Biochemist: The target is an ArpU family transcriptional regulator from Chryseobacterium.

Target sequence: MLNTLMHAQLKNIYNGKIDSVIIKNFSYQDRETSTVNDEIESTRVILLSSKKLTEIQIKKLDELLKSKKSYIKQRALLSHFNKKIEYFFNGNKIQDITISSMTKNITIYREEKCIYKAKMSFFLEKGIKNLEK

Starting minibinder sequence: MIKYLLKVIEDILKAHPDESLEDLKNDFKDFKDYSKKELKEKGKLSKRERFGIYLVMYEMLSEFVKIMGEEPKSVKKAKKMIKKEMKQ

Co-folded model of the target and the binder:
Amino acid sequence: MLNTLMHAQLKNIYNGKIDSVIIKNFSYQDRETSTVNDEIESTRVILLSSKKLTEIQIKKLDELLKSKKSYIKQRALLSHFNKKIEYFFNGNKIQDITISSMTKNITIYREEKCIYKAKMSFFLEKGIKNLEK
Amino acid sequence: MIKYLLKVIEDILKAHPDESLEDLKNDFKDFKDYSKKELKEKGKLSKRERFGIYLVMYEMLSEFVKIMGEEPKSVKKAKKMIKKEMKQ
Repeated sequence: MLNTLMHAQLKNIYNGKIDSVIIKNFSYQDRETSTVNDEIESTRVILLSSKKLTEIQIKKLDELLKSKKSYIKQRALLSHFNKKIEYFFNGNKIQDITISSMTKNITIYREEKCIYKAKMSFFLEKGIKNLEK
Repeated sequence: MIKYLLKVIEDILKAHPDESLEDLKNDFKDFKDYSKKELKEKGKLSKRERFGIYLVMYEMLSEFVKIMGEEPKSVKKAKKMIKKEMKQ
């Protein structure tokens, strides 16, 4: 358990270059799927809001993500999301963070690979919500 | 229907005290709190909001089956009801 948390925090640290970070919120829509049981669930996420973070807010986000207080000891099971935090450099998306407000799952992707999955504490959830003000 | 299905899923999870389900039970608790808060604050949920809640219910029941290696009749019935609601 403790070793898993320590490994997760090391993997969640991004040390590369970035020039912008955007927080996006989504809802679900699927009027186009014929059935849930016959195929991979085709869920469209509809963009509700988008906010570019300032340099100060990016620094705050980095400190939040590095903090031990941000994660709880629980396995992240589900893959759905309603929030993304997208990192860009030279017009390329270099990192995605997906978040579910429903189950508090947080997942970090780099180069389209899942490199970290965890459950958010209330501290992290609140910290991210404050960046959206 | 959302409150009814939340109770159905809760009862399914309570009937199975398996440790392998502990993380799923914790996800359900967070999901239930979210759903009840949304219902209370908004009174009436939009079609999109309802669809999202039903989708997560379906995913949780699918994860239940994956963890347990079996699909009890109560789970199969609940998934059928959820799927019907998602088509509306």

Structural biologist: Every structure and every effect on binding here is a computed prediction, not a measurement.

Biochemist: What does E63F do in the binder's third helix?

Structural biologist: It is predicted to boost binding, and this variant becomes the current lead. The glutamate rests against target L78, whereas phenylalanine covers both L77 and L78 in that loop. An aromatic ring probably suits these leucines better than a charged group does. Binder D27 also gains contact with target L77 and hydrogen bonds to target N105 and the L78 backbone.

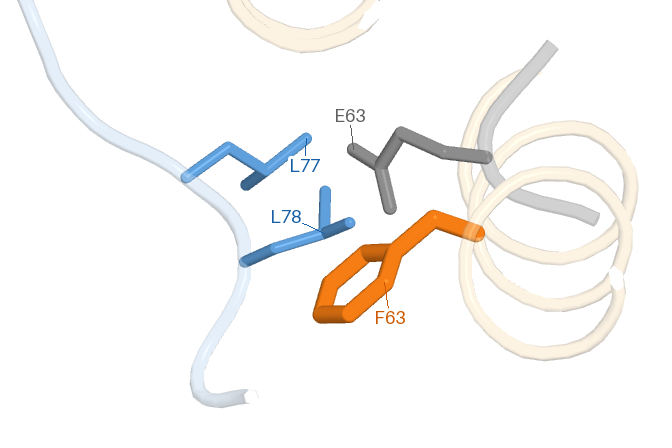
E63F is shown beside target L77 and L78, with the old side chain gray, the new one orange and target residues blue. The close-ups each come from a single predicted structure, whose polar contacts are dashed; only those that persist from model to model count as bonds in the text.

Biochemist: And R48Y, in the same helix?

Structural biologist: The predicted effect is strongly negative, so arginine stays. It hydrogen-bonds to target Q29 and touches I46, both in strands, while tyrosine only leans on Q29. Binder L24 and D27 also lose contacts with the target's L77–L78 loop, suggesting that the bulky ring shifts how the binder sits.

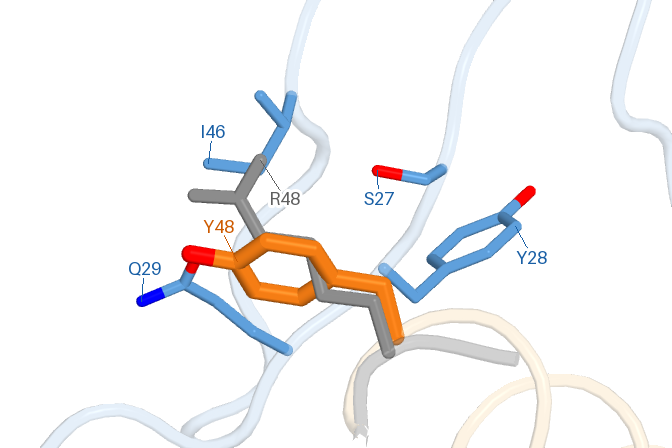
R48Y is shown with target S27, Y28, Q29 and I46.

Biochemist: How does L24V in the second helix fare?

Structural biologist: That variant is predicted to bind much more weakly than the current lead. Leucine lies against target L77, which the shorter valine scarcely reaches, and binder D27 loses its hydrogen bond to target N105. Being hydrophobic seems insufficient here without the necessary length, so leucine is kept.

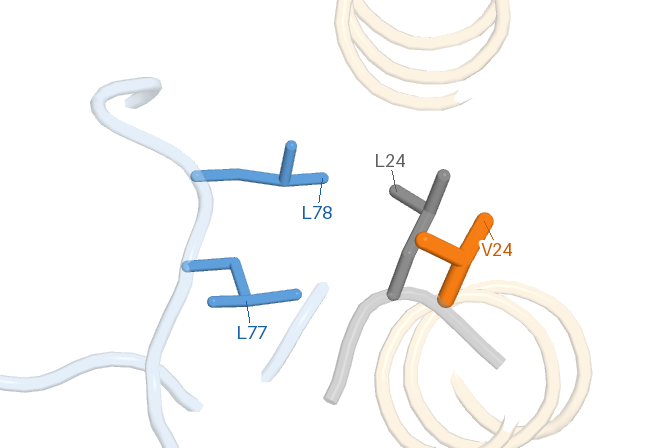
L24V appears next to target L77 and L78.

Biochemist: What about D30H, further along that helix?

Structural biologist: The predicted effect is positive, and D30H joins E63F in the current lead. Aspartate contacts target T103 and K104 and forms a salt bridge with K119. Histidine gives up the salt bridge but nestles against all three and adds a hydrogen bond to target Q74. A ring that can both pack and hydrogen-bond apparently outweighs the charge pair.

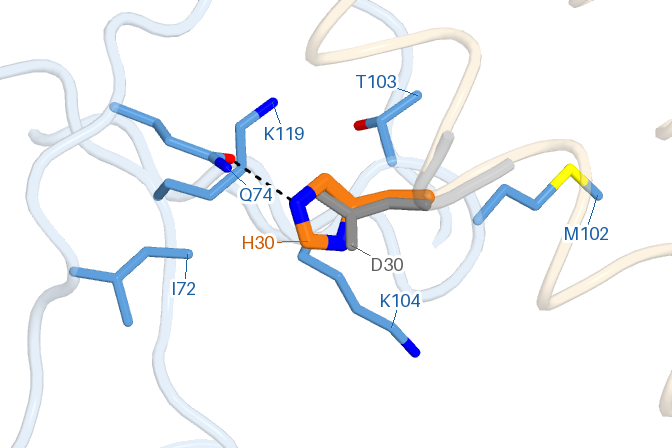
D30H is drawn among target Q74, T103, K104 and K119.

Biochemist: What happens with D23W, also in the second helix?

Structural biologist: It is predicted to diminish binding and is set aside. Aspartate lies against target R75 and makes a salt bridge to it. Tryptophan loses that bridge while touching both R75 and L77 on the target. The added contact brings no net benefit, perhaps because such a large ring is awkward to accommodate beside this loop.

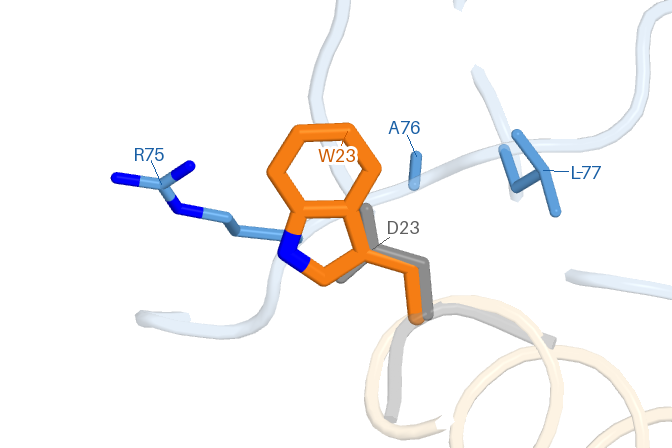
D23W is shown near target R75, A76 and L77.

Biochemist: And Y34Q, toward the other end of that helix?

Structural biologist: This variant is predicted to bind far more weakly, so tyrosine remains. Its ring lies over target loop residues S101 and M102. Glutamine keeps the M102 contact and hydrogen-bonds to target K104, and binder E59 picks up contact with target S79, but binder L24 and D27 come away from target L77. The broad ring may help seat the whole helix.

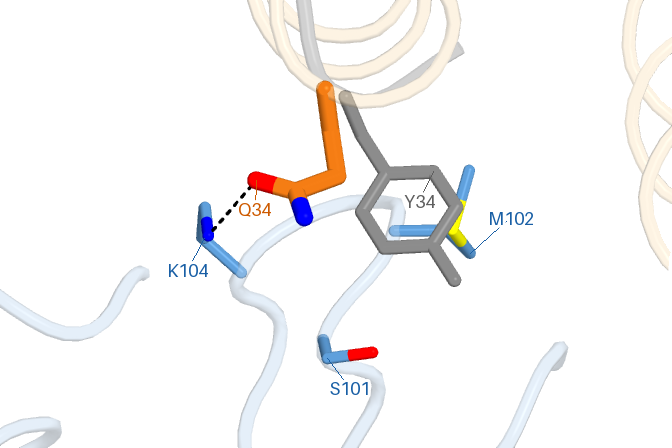
Y34Q appears with target S101, M102 and K104.

Biochemist: What does D27N do in the middle of the second helix?

Structural biologist: It is predicted to diminish binding sharply and is not kept. On the target, aspartate hydrogen-bonds to N105 and the backbone of L77 and L78, packs against both leucines and T103, and forms a salt bridge with K119. Asparagine has only hydrogen bonds to target K119 and the R75 backbone. Though similar in shape, it removes the charge and turns an acceptor into a donor, which probably unravels the network. A new salt bridge from binder K79 to target D38 does not compensate.

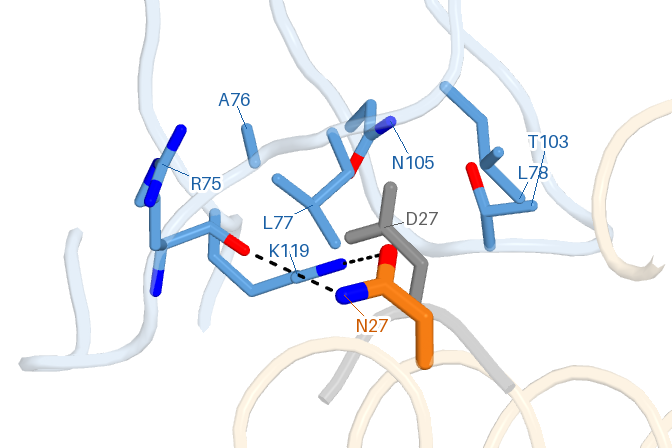
D27N is drawn with target R75, L77, L78, N105 and K119.

Biochemist: How about D27L at the same position?

Structural biologist: The predicted effect is again strongly negative, and aspartate stays. Leucine still fits against target L77, L78 and T103 but makes none of the polar bonds. Binder H30 also loses contact with target T103 and K119, and binder E59 its hydrogen bond to the target S79 backbone. Together, the two substitutions suggest that the carboxylate itself matters.

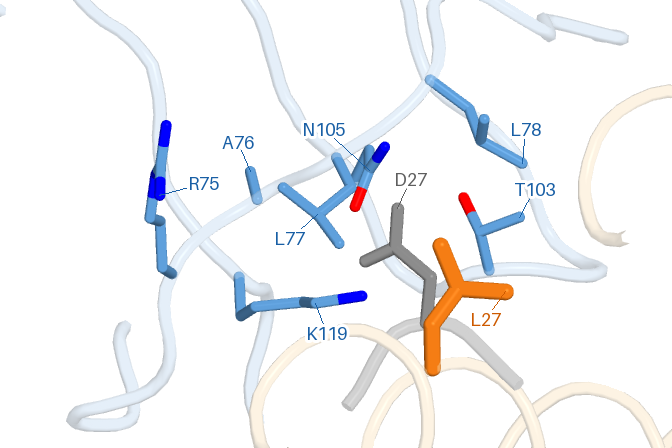
D27L is shown among target L77, L78, T103, N105 and K119.

Biochemist: Back at binder position 23, what does D23A give?

Structural biologist: This variant is predicted to bind more tightly and becomes the current lead, retaining E63F and D30H. Alanine still touches target R75, without the salt bridge, so the contacts alone don't explain the gain. Given the tryptophan result, a small side chain may fit best, and alanine's preference for helices could help.

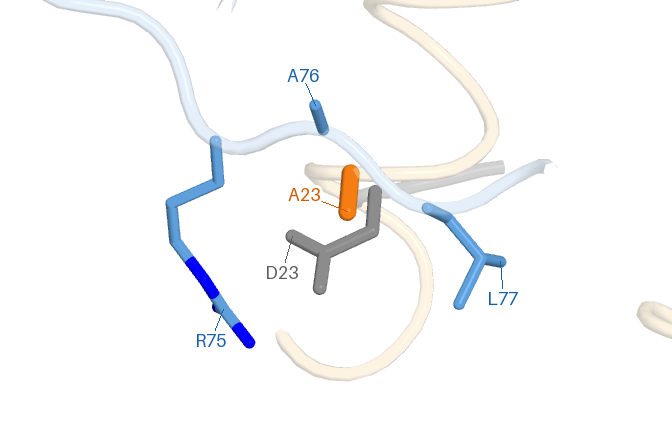
D23A appears beside target R75, A76 and L77.

Biochemist: What about R48H in the third helix?

Structural biologist: Predicted binding is about the same, so the current lead stands. Histidine preserves arginine's hydrogen bond to target Q29 and also rests against that residue, while binder E59 loses its bond to the target S79 backbone. A full positive charge seems unnecessary here.

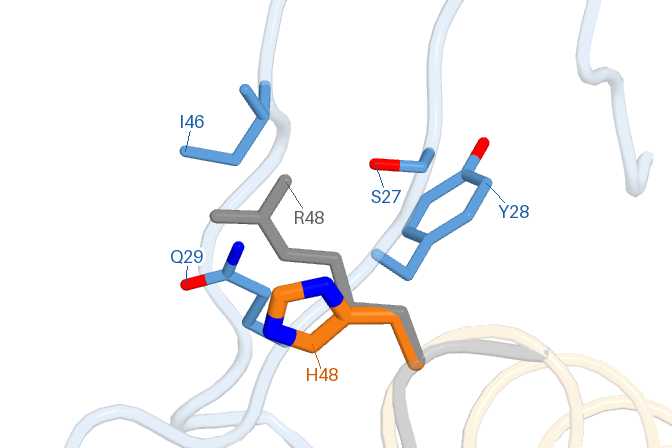
R48H is drawn with target S27, Y28, Q29 and I46.

Biochemist: And N26S in the second helix?

Structural biologist: The predicted effect is roughly neutral, and asparagine is retained. It touches target Q74 and hydrogen-bonds to the R75 backbone. Serine keeps that backbone bond and forms another with Q74, so its hydroxyl appears to be an adequate substitute for the amide.

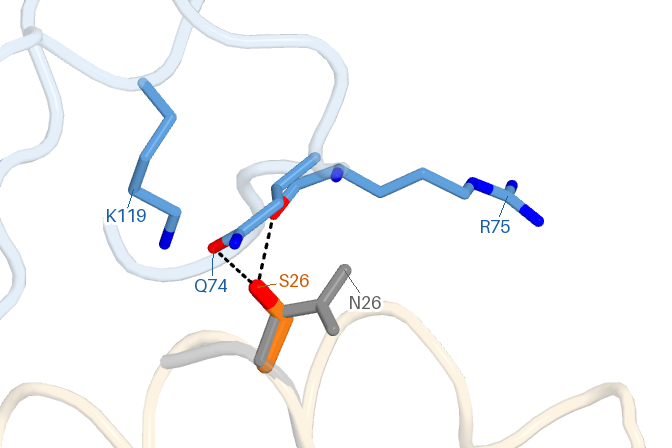
N26S is shown near target Q74, R75 and K119.

Biochemist: How does N26D compare with the current lead?

Structural biologist: It is predicted to bind more weakly and is dropped. Aspartate forms salt bridges with target K73 and R75 but loses the Q74 contact and the bond to the R75 backbone. Binder H30 also loses its hydrogen bond to target Q74. Asparagine and serine can both donate a hydrogen bond, which may matter more here than complementary charge.

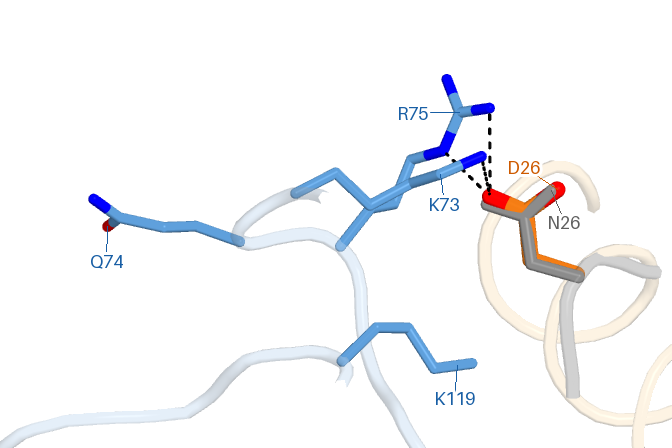
N26D appears with target K73, Q74, R75 and K119.

Biochemist: What does R48K do?

Structural biologist: It leaves predicted binding essentially unchanged and is not adopted. Lysine only grazes target S27, Y28 and Q29, without arginine's hydrogen bond to Q29. That bond therefore seems to contribute little.

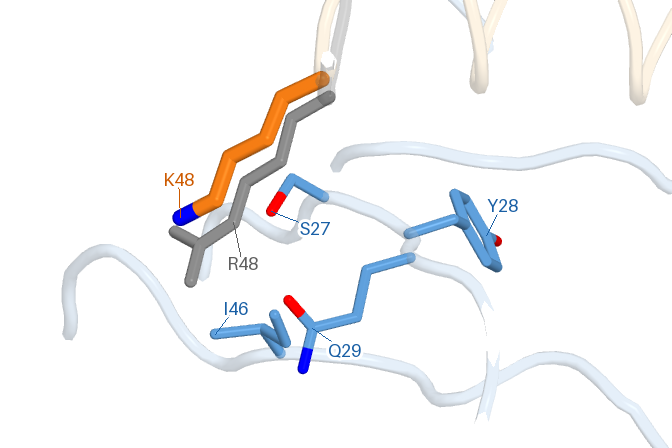
R48K is shown alongside target S27, Y28 and Q29.

Biochemist: And V56Y, midway along the third helix?

Structural biologist: The predicted effect is negative, so valine stays. It sits against target H80 and M102. Tyrosine keeps those contacts, reaches target L78 and T103, and hydrogen-bonds to S100. However, binder D27 and E59 stop packing against target L78, and E59 trades its bond to the target S79 backbone for contact with H80. The larger ring seems to gain its contacts at its neighbours' expense.

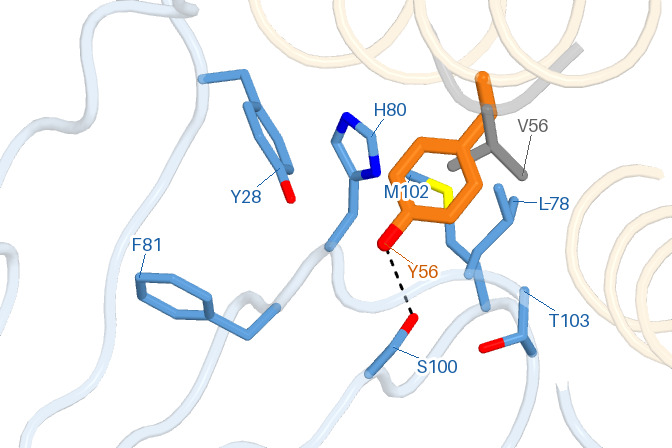
V56Y is drawn among target L78, H80, S100, M102 and T103.

Biochemist: What happens with M60Y, one helical turn along?

Structural biologist: It is predicted to diminish binding greatly, and methionine is kept. Both side chains meet target L78, and tyrosine also reaches T103. Yet binder N26 and D27 lose their hydrogen bonds to the target backbone at R75 and L78, respectively, and D27 no longer packs against L77. A rigid ring probably crowds a space that flexible methionine fits.

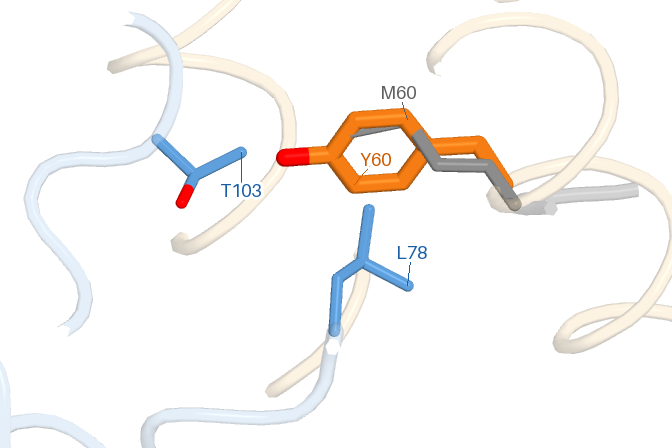
M60Y appears beside target L78 and T103.

Biochemist: How does R48N fare?

Structural biologist: There is no appreciable change in predicted binding, so the current lead keeps arginine. Asparagine likewise hydrogen-bonds to target Q29. This position appears to accept polar side chains of quite different lengths, with bulky tyrosine the only exception among those tried.

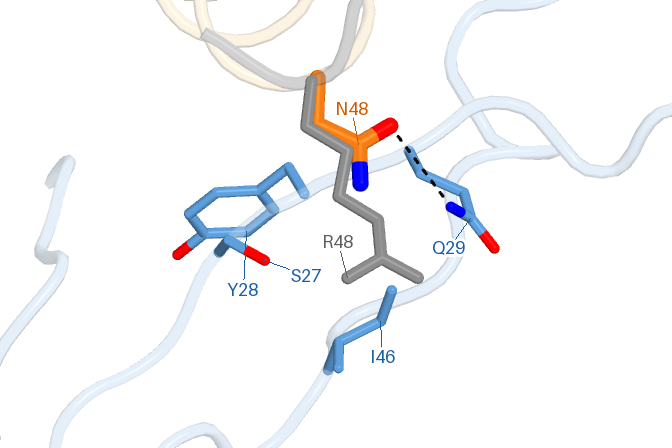
R48N is shown with target S27, Y28, Q29 and I46.

Biochemist: Which design comes out best overall?

Structural biologist: The one carrying D23A+D30H+E63F. It is predicted to bind much more tightly than the starting design, and its interface is modelled with confidence.

Final sequence: MIKYLLKVIEDILKAHPDESLEALKNDFKHFKDYSKKELKEKGKLSKRERFGIYLVMYEMLSFFVKIMGEEPKSVKKAKKMIKKEMKQ

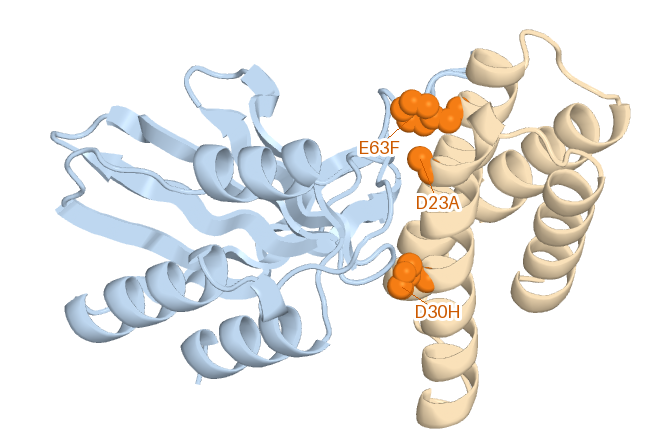
The whole final complex shows the target in pale blue and the binder in pale orange, with the D23A+D30H+E63F side chains as orange spheres.

Biochemist: So what does this target want from a binder?

Structural biologist: The predictions favor hydrophobic packing around the target's L77–L78 loop, combined with a precise polar anchor. That anchor is binder D27, whose carboxylate engages the loop backbone and target N105 and K119. Around it, the binder does best with leucine at 24, flexible methionine at 60 and phenylalanine at 63. Against target M102, the preference is for aromatic tyrosine at binder position 34 and compact valine at 56.

Elsewhere on the binder, the predictions favor small alanine at 23, a neutral hydrogen-bond donor at 26 and histidine at 30, while 48 accepts arginine, histidine, lysine or asparagine. Binder F31, F51, L55, Y58 and E59 also line the interface, but no variant tests them.

The changes they disfavor are removing the carboxylate at 27, shortening 24 to valine, replacing the ring at 34 with glutamine, and placing aspartate at 26, tryptophan at 23 or tyrosine at 48, 56 or 60. Extra contacts or salt bridges are not expected to help when they disturb the binder's hold on the target loop.